# An antibody interface on a helical surface of a GTP-binding protein

The surface covered by the binder is largely helical, with a stretch of loop near the N terminus, and it mixes charged, polar and nonpolar side chains. It belongs to a GTP-binding protein from Pseudomonadota, and the sequence may represent a single domain. The binder is an antibody Fv. All structures and binding effects described here come from computation, not from measurement.

Target: MPLEHHPLNREFPEFKDTMRSLLQSDAHFARLAGEYQTLDSRIYEVEDGNQALDDSVLHGLKVQRVALKDEIARILKGAKG

Starting design: VH: QVQLQESGPGLVKPSETLSLTCTVSGFSIIGEPLHWVRQAPGKGLEWLGVIIFGEFELYNTPFTSRLTISVDTSKNQFSLKLSSVTAADTAVYYCARQDLGTGSHWGQGTLVTVSS VL: EIVLTQSPDFQSVTPKEKVTITCRASQSIDNYLHWYQQKPDQSPKLLIKHASTLESGIPSRFSGSGSGTDFTLTINSLEAEDAATYYCQQSFIRPLTFGQGTKLEIK

The two are predicted to dock like this:
């Protein structure tokens, strides 16, 4: 299977307009999106072989990515509504 | 490893469009915010804009009417087009990956001179 | 837009001495302030991230401090190779902005 990033626009395709607006105008959302992207990139670098991490630590990072994605989803849903 | 390299014409005539490409290796262009920054000779650094997730372009205010950042995911490249250039657009142009948790990677820069 | 004002614009310094460069933000940016070094004809190089965290491979004579609006880059024992222009940059909110730069020369 090809290795993929999980960027927010692919995770939340129905919120593209909301996300664009919040990325531009909301410092809190922009910081959360940046934290998500940093974590996603770190996971990608480990899985691509450019960084080494223990498998259990990598799994923990993936759980953290899900948690951060859930918080971002809550904000997107609230802003759209 | 992670590399970014700018390419494009070094000389552009006034009123024309400046067009640059950043070729990226070692990571996917949709995985990180990708920036264009420029530096006029003898001057400071000026942030031009970013493309986020390969889709969301944010431009510095003076450039919103003239600047386009775009991606070609099949070539792992992202590009800059700056229209209606003048001598004030003469600068070294950098592409950069700025992930604040993993460090900073910059291209070598390419000088673009706007002259008749 | 967040304006970053560096001080001084220029400083001529003697090797082995301590150098302090300041960066003031026009509003609080928490610790989202970063320091870069740029030598002539080179790309900027990240030195300090998040106000005080030393980037991997950067000599320990470099340090950063501050939070909110007032930040400091310190070079504890200046070396000749540290002659360069130094920039602060904030990532608190877009657009990203840089300070105007501080040029250090060796006496």
């Amino acid at each position: 299977m090809p290795l993929e990033h999980h960027p927010l626009n692919r995770e939340f395709p129905e919120f593209k307009d909301t996300m664009r607006s919040l990325l531009q105008s909301d410092a809190h959302f922009a910081r959360l999106a940046g934290e998500y992207q940093t974590l996603d990139s770190r996971i990608y670098e480990v899985e691509d072989g450019n960084q080494a991490l223990d498998d259990s630590v990598l799994h923990g990072l993936k759980v953290q990515r899900v948690a951060l994605k859930d918080e971002i989803a809550r904000i997107l849903k609230g802003a759209k509504g | 490893q992670v590399q970014l390299q700018e390419s494009g014409p070094g000389l552009v005539k006034p009123s024309e469009t400046l067009s640059l490409t950043c070729t990226v290796s070692g990571f996917s262009i949709i995985g990180e915010p990708l920036h264009w920054v420029r530096q006029a000779p003898g001057k400071g650094l000026e942030w031009l804009g970013v493309i986020i997730f390969g889709e969301f372009e944010l431009y510095n205010t003076p450039f919103t009417s003239r600047l386009t950042i775009s991606v070609d995911t099949s070539k792992n490249q992202f590009s800059l087009k700056l229209s209606s250039v003048t001598a004030a657009d003469t600068a070294v142009y950098y592409c950069a990956r700025q992930d604040l948790g993993t460090g900073s990677h910059w291209g070598q820069g390419t000088l673009v001179t706007v002259s008749s | 837009e967040i304006v970053l004002t560096q001080s001084p614009d220029f400083q001529s310094v003697t090797p082995k001495e301590k150098v302090t460069i300041t960066c003031r933000a026009s509003q609080s940016i928490d610790n989202y302030l970063h320091w870069y070094q740029q030598k002539p004809d080179q790309s900027p190089k990240l030195l300090i991230k998040h106000a005080s965290t030393l980037e991997s491979g950067i000599p320990s004579r470099f340090s950063g401090s501050g939070s909110g609006t007032d930040f400091t880059l310190t070079i504890n024992s200046l070396e000749a190779e540290d002659a360069a222009t130094y920039y602060c940059q904030q990532s608190f909110i877009r657009p990203l902005t840089f300070g105007q730069g501080t040029k250090l020369e060796i006496k």

Numbering is sequential along each chain. Binder residues are marked HC (heavy chain) or LC (light chain), and unmarked residues are the target's. Each step is made on the working design, the best so far, and compared with it.

## CDR-H1 beside Q37 and S41

The first step, HC E32Y, replaces a glutamate that hydrogen-bonds to S41. The edit is expected to help and enters the working design. The tyrosine lies against T38 and S41, hydrogen-bonds to E45 and makes a backbone hydrogen bond to Q37. Its ring probably covers more of the helix, while its hydroxyl suits an acidic neighbour better than a carboxylate does.

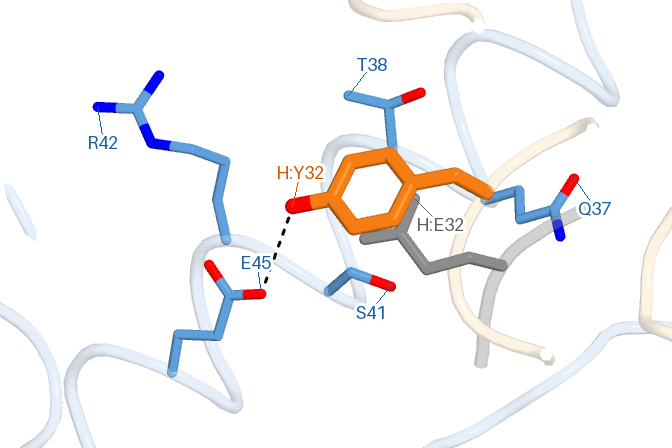
HC E32Y beside Q37, T38, S41 and E45, with the old side chain gray, the new one orange and target residues blue. These views use one predicted model apiece and draw its polar contacts as dashes; the text counts only contacts that most of the models share.

HC G31Y puts a ring on a glycine whose backbone bonds to S41. This is expected to hurt, and the glycine stays. The tyrosine meets H5, its backbone bonds to Q37 instead, and HC F53 loses P7, suggesting that the bulk disturbs neighbouring contacts.

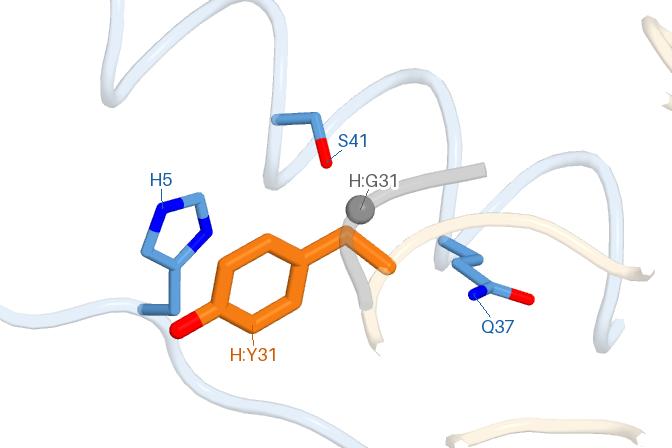
HC G31Y with H5, Q37 and S41.

HC G31S gives the same glycine, bonded to S41, a small polar side chain. It too is expected to hurt. Serine keeps that bond and adds others to H5 and Q37, so the contacts do not explain the result. The loop may need glycine's backbone freedom.

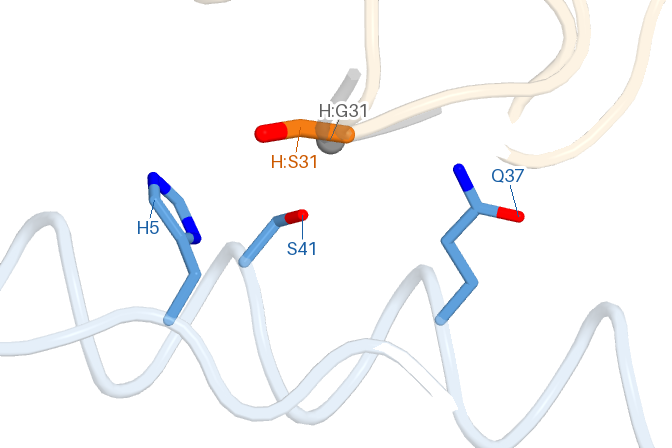
HC G31S with H5, Q37 and S41.

## CDR-H2 and the neighbouring heavy-chain loops

HC G26Y+E55W changes a glycine that grazes E45 and a glutamate that hydrogen-bonds to N9 and forms a salt bridge with K16. The pair is expected to hurt greatly and is dropped. The variant cannot be placed reliably on the target. Lost charge pairing is a plausible cause, but either edit could be responsible.

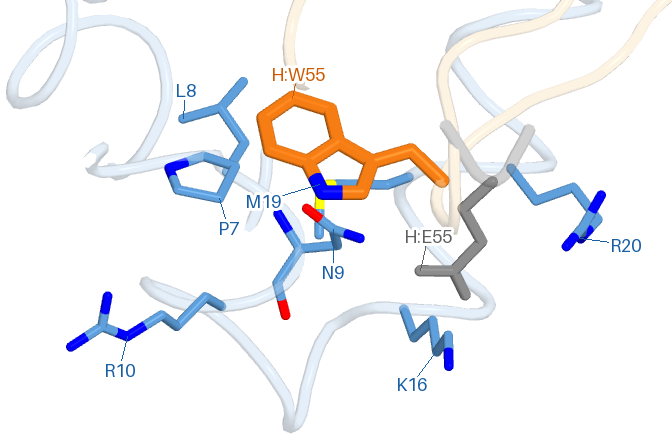
HC E55W, laid onto the earlier design's pose, near N9, K16 and R20.

HC L58S replaces a leucine resting on L23 and Q24. Serine is expected to hurt severely, so leucine remains. Again the binding geometry is uncertain. The patch around L23 probably needs a nonpolar partner.

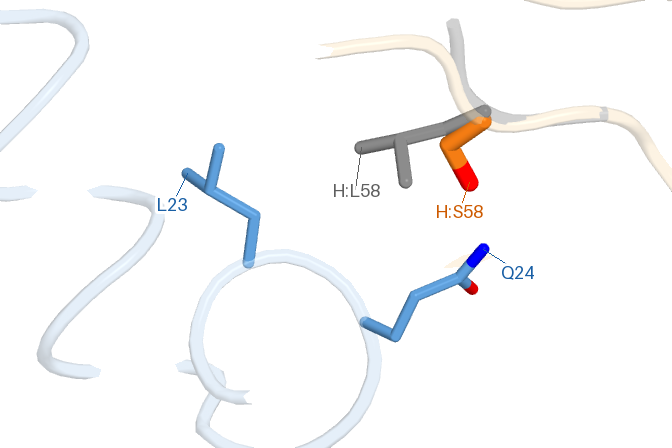
HC L58S, laid onto the earlier design's pose, beside L23 and Q24.

HC P33M+L100F alters a proline lying on Q37 and a CDR-H3 leucine lying on T38. Together the edits are expected to help, and both are carried forward. Methionine covers A33 and G34, while phenylalanine contacts T38 and adds a backbone hydrogen bond to it. HC Y32 gains H5, although some hydrogen bonds elsewhere disappear. Small target residues may leave room for larger nonpolar groups, but neither edit can be credited alone.

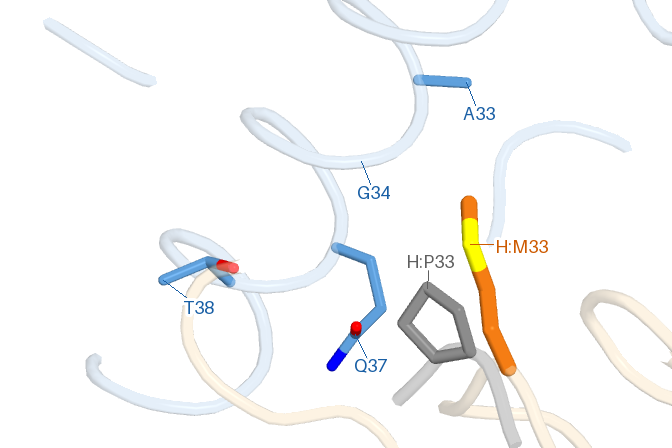
HC P33M with A33, G34, Q37 and T38.

HC S28R lengthens a serine that only brushes H5. The change is expected to hurt and is set aside. Arginine settles against H5, but the binder shifts, gaining contacts with Q24, A27 and A33 while HC Y32, HC M33 and HC F53 lose H5, G34 and P7, respectively. The exchange appears unfavourable.

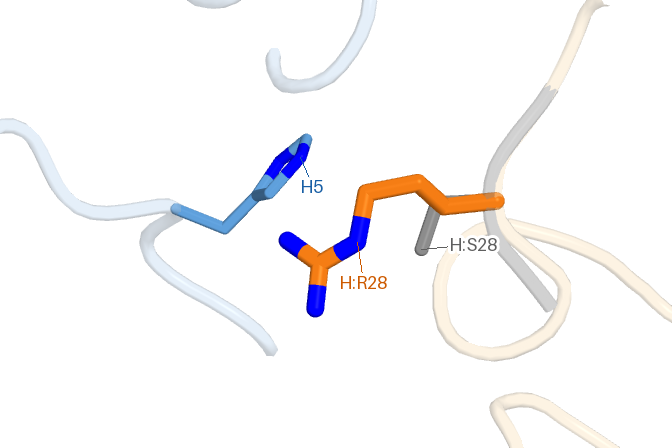
HC S28R beside H5, with the old binder laid onto the new pose.

In HC E55D+Q98S, the glutamate being replaced bonds to N9 and now pairs with both K16 and R20, while the glutamine lightly touches G34 and Q37. The combination is expected to hurt and is not kept. Aspartate retains N9 and K16 but misses R20, and serine has no stable contact. Shorter reach at either position could contribute.

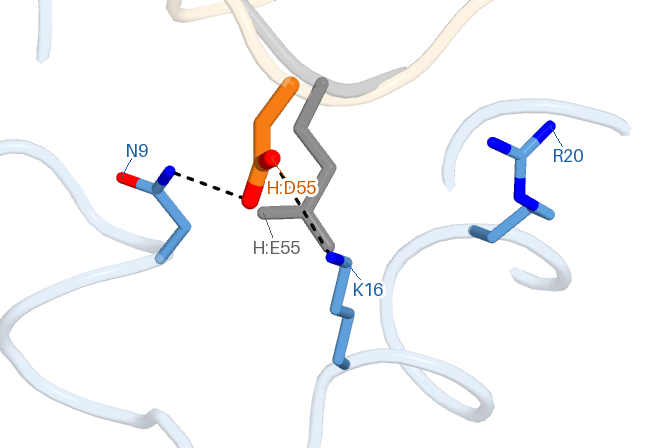
HC E55D with N9, K16 and R20.

HC M33N+Q98V replaces the methionine over A33 and G34 and the same glutamine near G34 and Q37. It is expected neither to help nor to hurt, leaving the working design unchanged. Asparagine hydrogen-bonds to Q37, and valine makes no lasting contact. New bonds from HC G31 and HC Y32 may offset the loss of HC I52's contact with L23 and HC F100's backbone bond to T38.

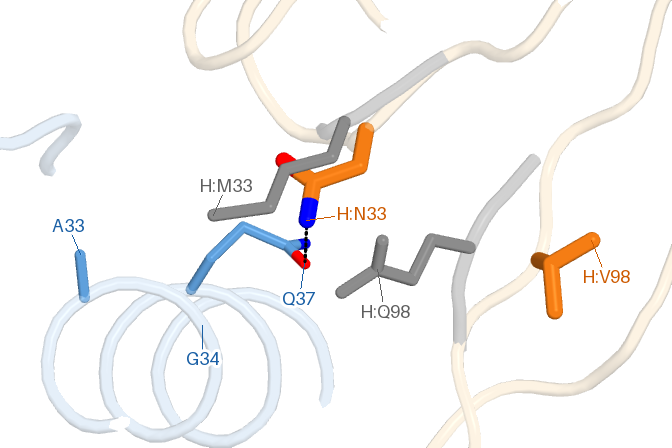
HC M33N+Q98V with A33, G34 and Q37.

HC E55D next appears alone, shortening the glutamate that engages N9, K16 and R20. By itself it is expected to hurt, so glutamate is retained. Aspartate again holds N9 and K16 without R20, and the binder shifts. Since the charge is unchanged, the likely requirement is enough length to reach both basic residues.

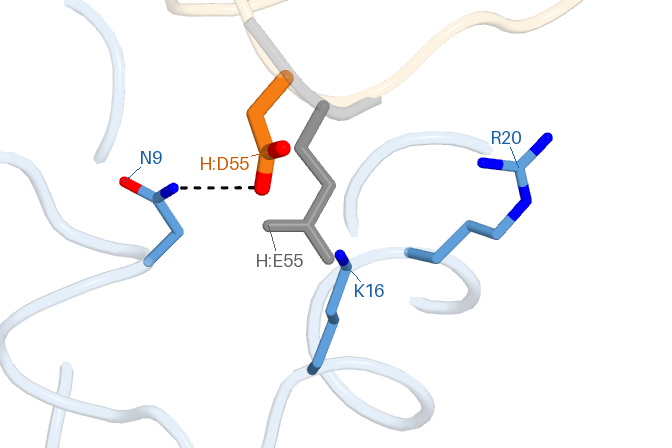
HC E55D alone, with N9, K16 and R20.

## CDR-L3 over R31

LC F92W enlarges a ring that lies on R31, at a position whose backbone also bonds to that arginine. Tryptophan is expected to help and joins the working design. The contacts stay the same, but the broader ring may offer better packing or a stronger cation–π interaction.

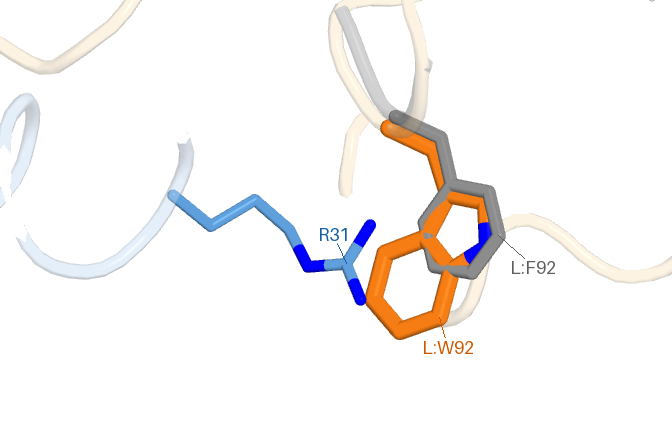
LC F92W beside R31.

LC W92Q exchanges that tryptophan on R31 for a flexible amide. The edit is expected to hurt badly and is discarded. Glutamine only skims A27 and R31, the backbone bond is gone, and HC F53 loses P7. An aromatic face seems important for holding this loop against the arginine.

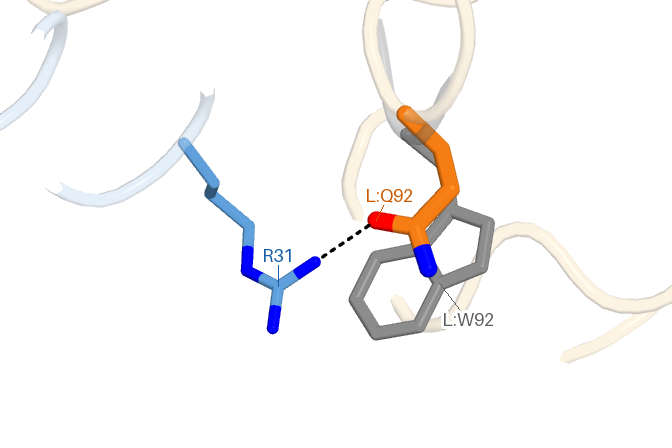
LC W92Q beside R31.

## Contacts along the helices, from L23 to E45

HC L58V trims the leucine on L23 and Q24. This step is expected to help, and valine is adopted. It touches those residues only lightly, but HC E57 gains a backbone bond to Q24 and HC Y32 now rests on Q37. A smaller side chain that, unlike serine, remains nonpolar may let its neighbours settle closer.

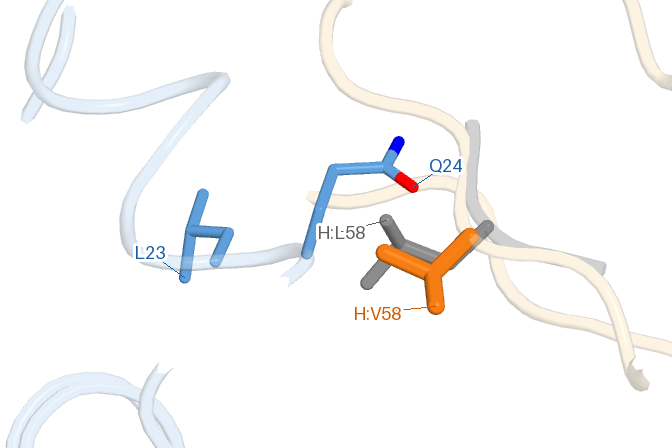
HC L58V with L23 and Q24.

HC G101N adds an amide to a glycine in marginal contact with T38. Little change is expected, and glycine stays. Asparagine is just as peripheral, which probably explains its lack of effect.

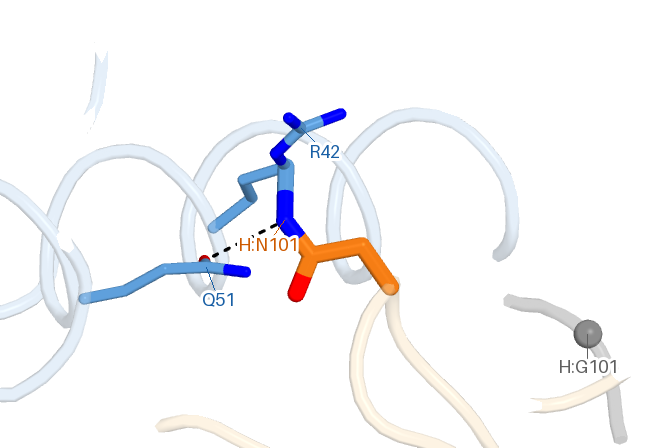
HC G101N near R42 and Q51, with the old binder laid onto the new pose.

HC I30V + LC W92S shrinks an isoleucine that grazes P7 and the tryptophan on R31. These edits are expected to hurt considerably, and neither is kept. Valine has no persistent contact, serine merely brushes S25 and A27, and LC Y32 loses its hydrogen bond to E35. The result resembles that of LC W92Q, though the HC edit may contribute.

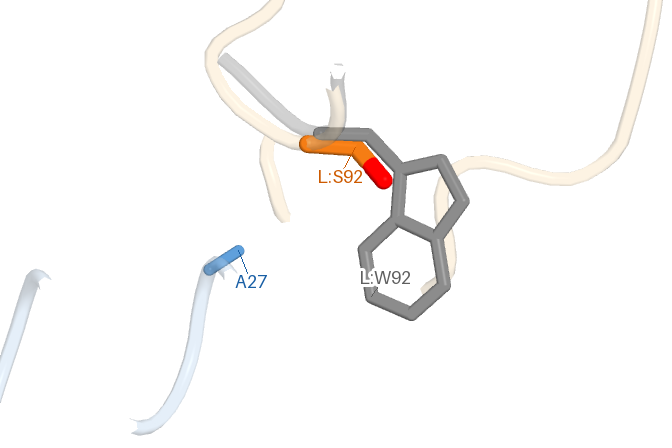
LC W92S near A27, with the old binder laid onto the new pose.

HC Y32G removes the ring that contacts H5, Q37 and S41 and bonds to E45. Its removal is expected to hurt greatly, so tyrosine remains. Glycine holds no contact, and HC M33 and HC Q98 lose their backbone bonds to Q37, suggesting that the ring also positions its neighbours.

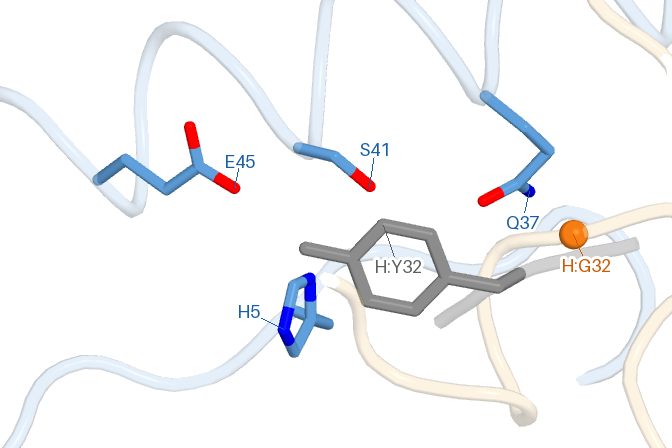
HC Y32G with H5, Q37, S41 and E45.

## The interface as a whole

The best design carries HC E32Y+P33M+L58V+L100F and LC F92W. It is predicted to be far better than the start, with a confidently modelled interface.

Final design: VH: QVQLQESGPGLVKPSETLSLTCTVSGFSIIGYMLHWVRQAPGKGLEWLGVIIFGEFEVYNTPFTSRLTISVDTSKNQFSLKLSSVTAADTAVYYCARQDFGTGSHWGQGTLVTVSS VL: EIVLTQSPDFQSVTPKEKVTITCRASQSIDNYLHWYQQKPDQSPKLLIKHASTLESGIPSRFSGSGSGTDFTLTINSLEAEDAATYYCQQSWIRPLTFGQGTKLEIK

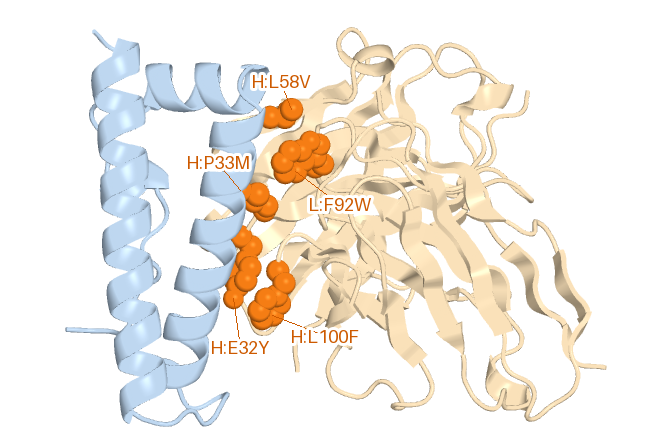
The final complex, with the target pale blue, the binder pale orange and side chains that differ from the start as orange spheres.

The predictions favour aromatic anchors on both chains: HC Y32 spanning H5, Q37, S41 and E45, and LC W92 over R31. They also favour a long acidic side chain, HC E55, reaching K16 and R20. Beside it, HC F53 and HC F56 cover the surface from P7 to L23, though neither is tested by an edit. A compact nonpolar residue, HC V58, suits the edge by L23 and Q24, and HC M33 and HC F100 are favoured as a pair over A33, G34 and T38.

The predictions argue against removing either aromatic anchor, shortening HC E55, placing serine at HC 58, or putting tyrosine or serine at HC 31 or arginine at HC 28, even where such edits add a contact.